Mutations in a minibinder designed against deoxycytidylate deaminase

The target is deoxycytidylate deaminase, with the sequence: MGFASLAATMSKDSTQVGAAIIGPGGEIRMTGYNGPPQRVEDRPERRERPAKYLYASHAEANAIAFAARNGIRTENCTMYVTHHPCSSCAKSIIQAGIRCVVIGSGTTSMPSEEFEAARQMFVEADVKIAKP

The starting binder has the sequence: SIEEREFAAFINFAIEANRRYLRVRRTGSGAAALRAFLESVPDDAAEFPEFRRLFRRAKRQFLRELAELE

All structures and outcomes below reflect a prediction model's reading of the interface, not laboratory measurement.

The first design applies Ile15→Thr and Phe55→Leu to the starting binder, the initial template. Ile15 in helix 1 contacts target Gly18, Thr31 and Tyr33, and Phe55 in helix 3 contacts target Phe3. Under these mutations, predicted affinity drops sharply. Leu55 still reaches Phe3, but Thr15 loses Gly18, and binder Asn12 and Glu16 leave target Met10. The smaller side chains may support the interface less well.

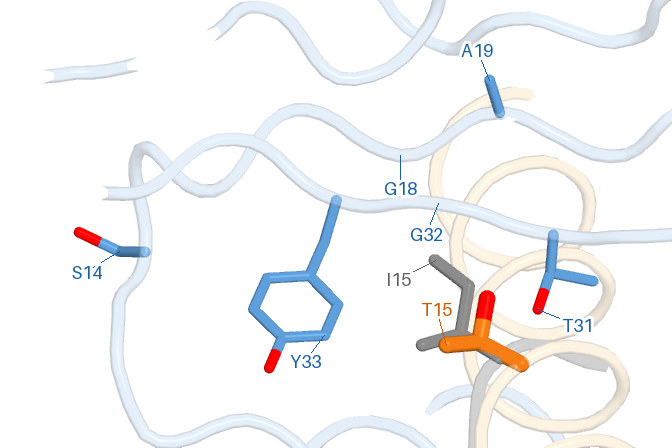
Ile15→Thr near target Gly18, Thr31 and Tyr33, with the old side chain gray, the new one orange and target residues blue. In every panel, a dashed line is a polar contact in that particular model; some don't hold up in repeat predictions, and the text doesn't count them.

The next design combines Phe13→Val, Phe37→Trp and Arg57→Tyr. Phe13 in helix 1 grazes target Met10, Phe37 in helix 2 rests against it, and Arg57 in helix 3 meets target Gly26. In simulations of the complex, this variant is predicted to bind far less favorably than the template. It cannot be placed reliably on the target, so contacts do not identify the cause.

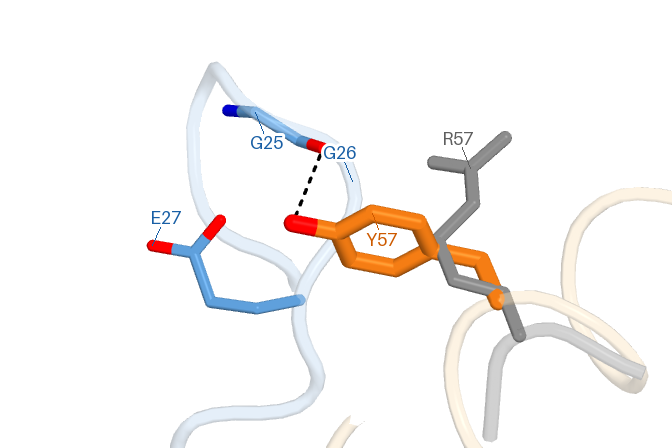
Arg57→Tyr beside target Gly25, Gly26 and Glu27.

Phe7→Trp and Asn12→Asp both alter helix 1. Phe7 lies against target Tyr80, Val81, Val102, Gly104 and Pro132, and Asn12 against target Met10. Compared with the template, the pair produces much looser predicted binding. No dependable binding geometry emerges. The indole may be too bulky for its site, or a negative charge may be unwelcome beside Met10.

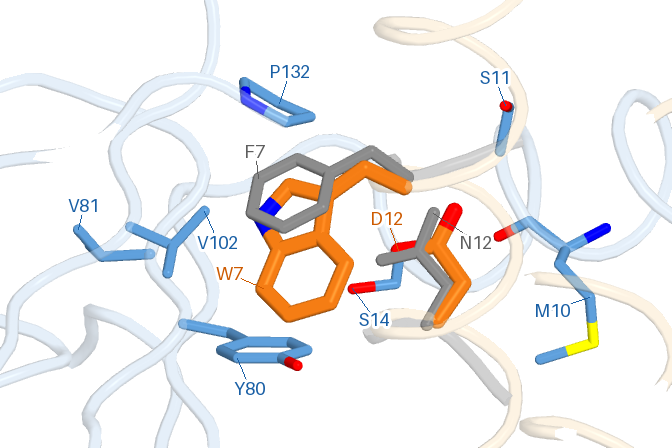
Phe7→Trp and Asn12→Asp overlaid on the template pose, near target Met10, Tyr80, Val102 and Pro132.

Ile2→Arg and Phe7→Met change a helix 1 residue with no stable target contact and the ring beside target Tyr80. The predicted effect on binding is favorable, and this design becomes the template. Arg2 also makes no lasting contact, while Met7 keeps target Tyr80, Val102 and Pro132. Binder Phe10 trades Tyr80 for target Ile22, and binder Glu50 gains a hydrogen bond to Tyr80. Flexible methionine may fit this hydrophobic strand surface better than a rigid ring, although neither mutation is tested alone.

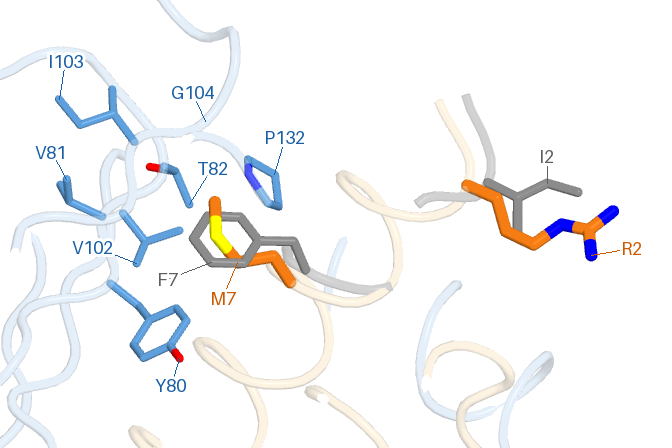
Phe7→Met and Ile2→Arg, with target Tyr80, Val102 and Pro132.

Asn12→Ala and Arg57→Val replace residues that hydrogen-bond to the target backbone, at Met10 and Gly25 respectively. With these mutations, the binder is expected to bind far less strongly. Its placement becomes uncertain. Neither new side chain can donate a hydrogen bond, which plausibly contributes.

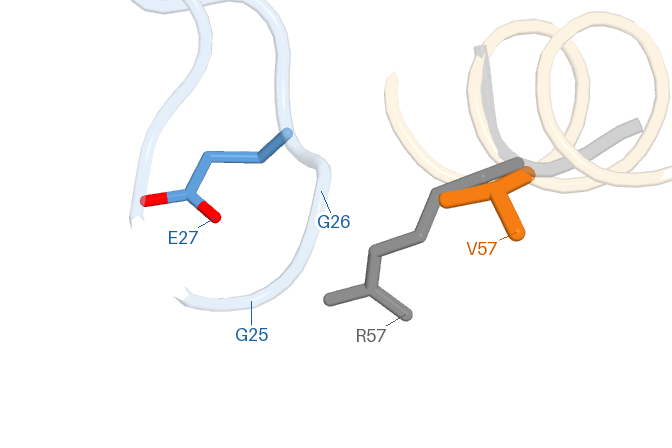
Arg57→Val overlaid on the template pose, beside target Gly25, Gly26 and Glu27.

Glu3→Ala changes a helix 1 contact with target Pro132, and Ala45→Val a loop contact with target Phe3. Under this pair, computed affinity rises, and both mutations enter the template. Ala3 retains Pro132, while Val45 reaches target Leu6 as well as Phe3. Binder Arg2 and Arg5 gain Phe3 as Phe55 loses it, and binder Pro42 meets target Met1. The larger nonpolar loop residue may help enclose the target's N-terminal helix, though Ala3 could also contribute.

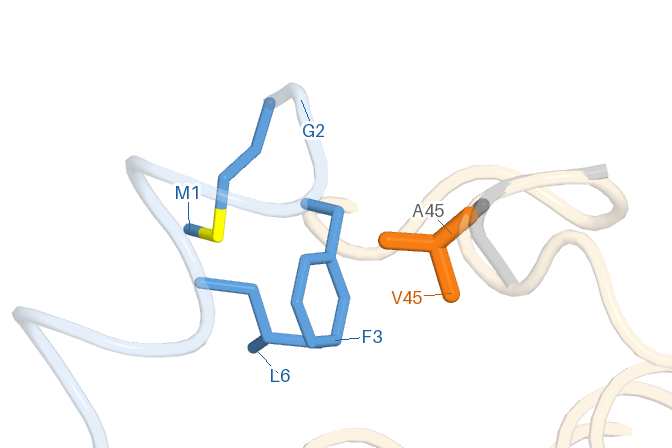
Ala45→Val near target Met1, Phe3 and Leu6.

Arg5→Glu, Asn18→Gln and Phe62→Tyr are introduced together. In helix 1, Arg5 contacts target Phe3 and Asn18 only brushes target Met30 and Thr31, while Phe62 in helix 3 rests on target Ile28. In simulations, the variant is predicted to bind more favorably than the template, which it replaces. Gln18 lies against Met30 and hydrogen-bonds to the backbone and side chain of Thr31. Glu5 keeps Phe3, and Tyr62 scarcely reaches Ile28. Glutamine's extra methylene probably brings its amide within range of the strand, but its contribution is not isolated.

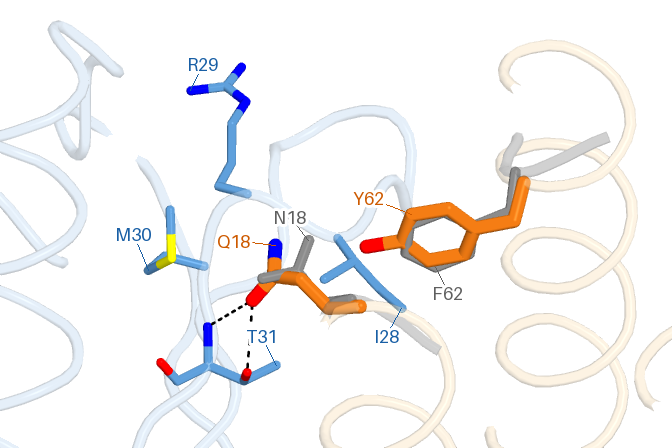
Asn18→Gln and Phe62→Tyr beside target Ile28, Met30 and Thr31.

Asn12→Gly removes a side chain touching target Met10, and Leu63→Phe alters a helix 3 position without persistent target contact. Relative to the template, they produce much looser modelled binding. Neither new residue engages the target, the binder shifts, and its Arg2, Glu5 and Glu6 lose target Phe3. Glycine may both forfeit the Met10 contact and destabilize helix 1.

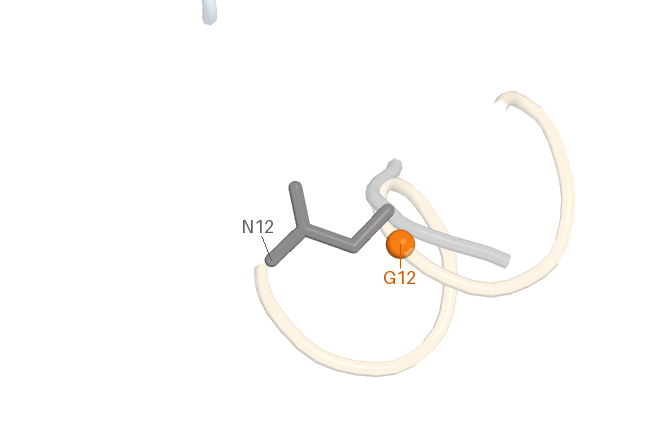
Asn12→Gly with the two binders superimposed and no target residue near enough to draw.

In the design with Ala14→Ile and Ser40→Val, the original Ala14 in helix 1 touches target Ile28, and Ser40 in helix 2 shares a main-chain hydrogen bond with target Met1. The predicted effect is strongly detrimental. The complex has no well-defined arrangement. Position 14 may lack room for a larger residue, and both replacements are β-branched, which helices tend to disfavor.

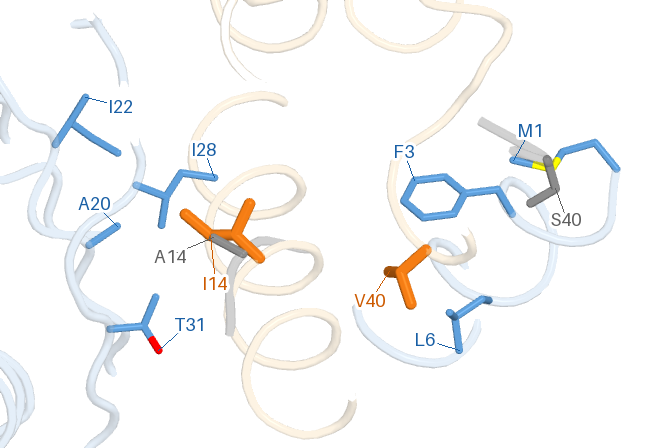
Ala14→Ile and Ser40→Val, with target Met1, Ile22 and Ile28.

Another design carries Glu5→Tyr, Phe10→Tyr and Phe51→Ala. Glu5 contacts target Phe3, Phe10 in helix 1 contacts target Ile22 and Ile28, and Phe51 in helix 3 covers target Tyr80 and Pro132. So mutated, the binder is predicted to bind much less strongly. Tyr5 adds target Ala7, but Tyr10 loses Ile28, Ala51 disengages, and binder Glu4 loses its hydrogen bond to target Ser105. Removing the ring at position 51 or placing a hydroxyl among isoleucines could each be costly.

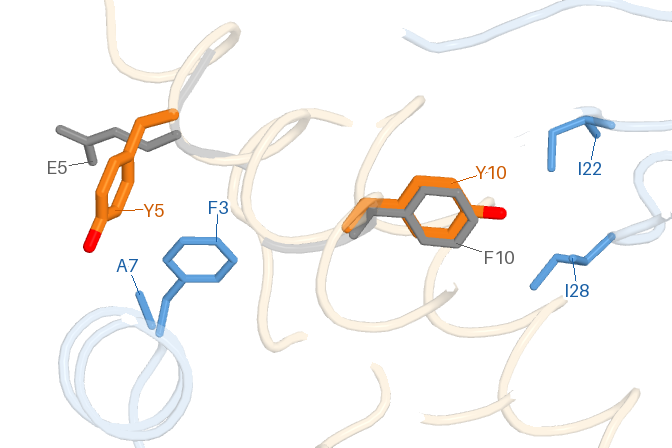
Phe10→Tyr and Glu5→Tyr near target Phe3, Ala7, Ile22 and Ile28.

The following design pairs Phe13→Ser with Gln61→Leu. Phe13 lightly touches target Met10, while Gln61 in helix 3 contacts target Glu27 and Ile28 and hydrogen-bonds to the Ile28 backbone. Under these mutations, predicted affinity falls far below that of the template. No reliable pose is found. Leucine cannot supply the side-chain hydrogen bond, and losing Phe13 may weaken the binder's own core.

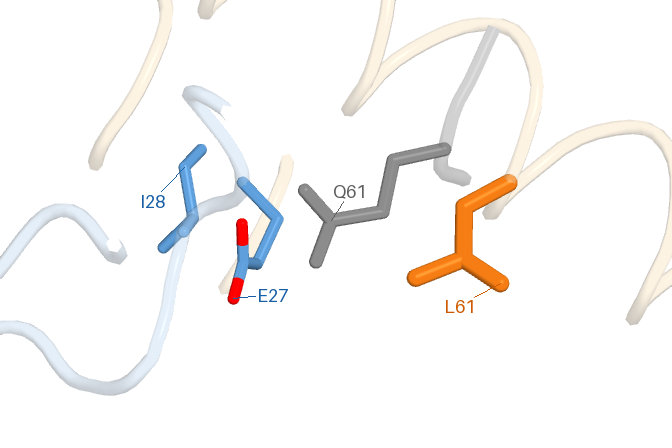
Gln61→Leu overlaid on the template pose, beside target Glu27 and Ile28.

Glu6→Met and Ala58→Met alter a helix 1 contact with target Phe3 and a helix 3 contact with target Ile28. In simulations, this variant is predicted to bind less favorably than the template. Each methionine keeps its predecessor's partner, but binder Phe10 and Ala14 lose Ile28, and the hydrogen bond to target Ser105 disappears. Met58 may crowd its neighbors away from Ile28.

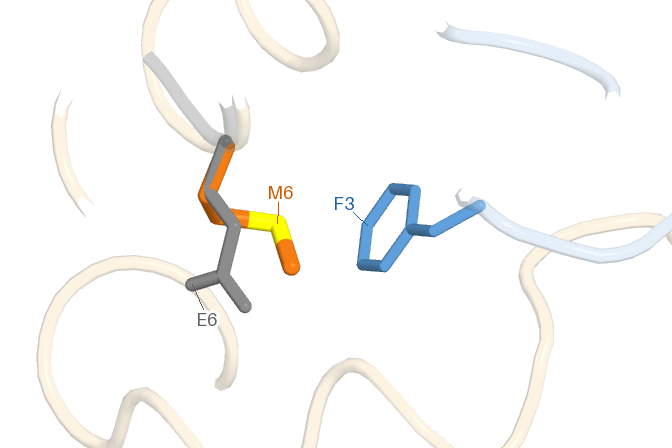
Glu6→Met beside target Phe3.

Asn12→Tyr and Glu50→Ile change a residue touching target Met10 and a helix 3 residue hydrogen-bonded to target Tyr80. Compared with the template, they produce roughly equivalent predicted binding and are not carried forward. Tyr12 keeps Met10, adds target Thr82 and hydrogen-bonds to the backbone of target Gln16, whereas Ile50 only skims Tyr80. A gain at one site may offset a loss at the other.

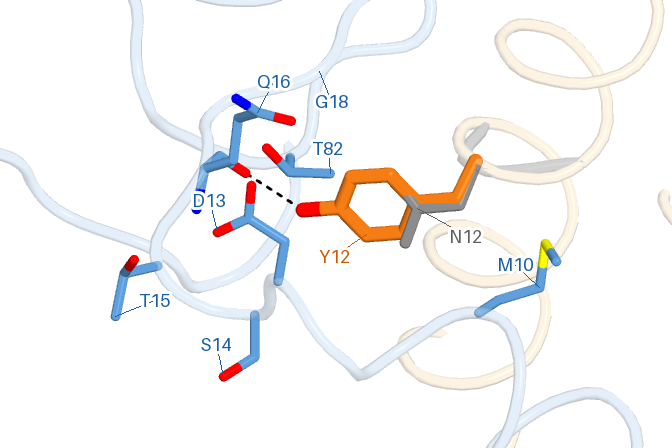
Asn12→Tyr near target Met10, Gln16 and Thr82.

Phe13→Met, Phe51→Met and Leu54→Ile come next. Phe13 grazes target Met10, Phe51 contacts target Tyr80 and Pro132, and Leu54 in helix 3 bridges target Ile22 and Tyr80. The computed effect is strongly detrimental. Met13 still grazes Met10, but Met51 holds no target contact, Ile54 loses Ile22, and binder Glu50 loses its hydrogen bond to Tyr80. This surface appears to need particular shapes as well as hydrophobicity.

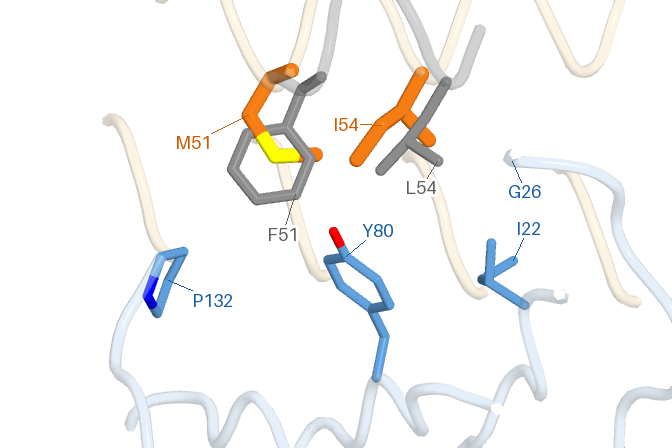
Leu54→Ile and Phe51→Met near target Ile22, Tyr80 and Pro132.

Arg2→Met changes a residue now touching target Phe3, and Leu54→Phe changes the bridge between target Ile22 and Tyr80. With both, the binder is expected to bind far less strongly. Met2 leaves the target, Phe54 keeps only Tyr80, and binder Ser40 and Pro42 lose target Met1. Like isoleucine, phenylalanine at position 54 misses Ile22, suggesting that leucine's shape suits this gap.

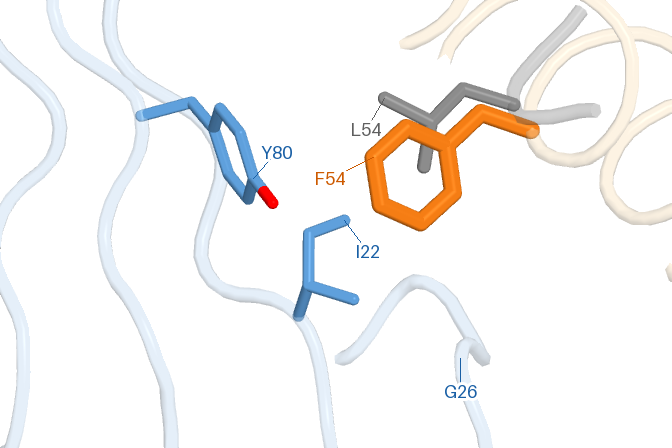
Leu54→Phe near target Ile22, Gly26 and Tyr80.

Ala14→Gln and Ile15→Val affect neighboring residues, the first contacting target Ile28 and the second target Thr31 and Tyr33. Under this pair, predicted affinity declines steeply. The binder's position cannot be assigned with confidence. The result agrees with the earlier designs that enlarge residue 14 or shorten residue 15, although none separates these changes from their companions.

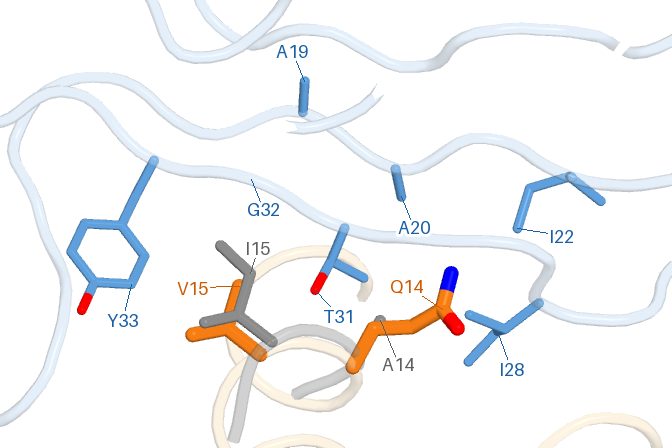
Ile15→Val and Ala14→Gln overlaid on the template pose, near target Ile28, Thr31 and Tyr33.

Phe10→Asn and Phe37→His replace the ring on target Ile22 and Ile28 and the ring on target Met10. In simulations, the variant is predicted to bind much less favorably than the template. His37 keeps Met10, but Asn10 makes no stable contact, and binder Ala14 loses Ile28. A short polar amide probably cannot cover the hydrophobic patch that phenylalanine occupies.

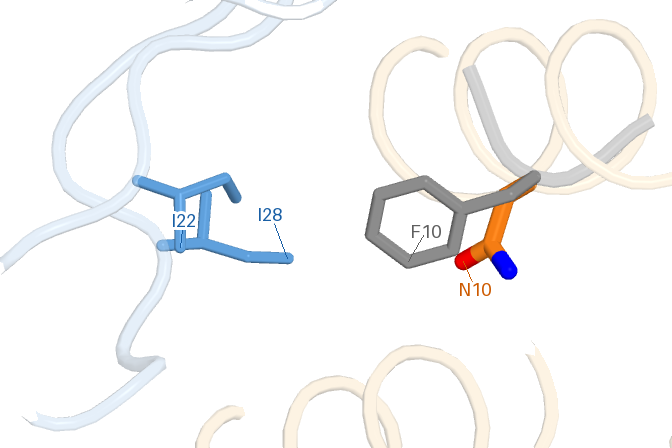
Phe10→Asn beside target Ile22 and Ile28.

The best design overall carries Ile2→Arg, Glu3→Ala, Arg5→Glu, Phe7→Met, Asn18→Gln, Ala45→Val and Phe62→Tyr, and is predicted to bind far better than the starting binder. Its sequence is: SRAEEEMAAFINFAIEAQRRYLRVRRTGSGAAALRAFLESVPDDVAEFPEFRRLFRRAKRQYLRELAELE

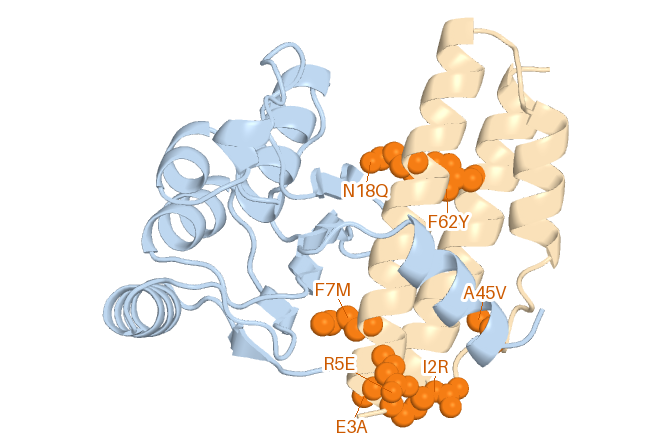
The final complex, with the target pale blue, the binder pale orange and side chains that differ from the start as orange spheres.

The predictions favor closely fitted nonpolar side chains over the target's strands and adjoining loops. Binder Met7, Ile11 and Phe51 surround target Tyr80, binder Phe10 and Leu54 meet target Ile22, and binder Ile15 covers target Thr31 and Tyr33. Alanine appears to suit binder positions 14 and 58, beside target Ile28. Binder Phe37 and Val45 add hydrophobic cover on the target's N-terminal helix. Polar side chains are favored where they reach a partner, as binder Gln18, Arg57 and Gln61 do at the target backbone of Thr31, Gly25 and Ile28. Position 12 accommodates asparagine or tyrosine, both able to touch target Met10 and form hydrogen bonds.

The predictions disfavor designs with tryptophan at binder position 7, more polar residues at 10, glycine, alanine or aspartate at 12, added bulk at 14 or 58, a shorter residue at 15, or replacements for Phe13, Phe37, Phe51, Leu54, Arg57 or Gln61. Because every design combines mutations, these preferences for individual positions remain inferences.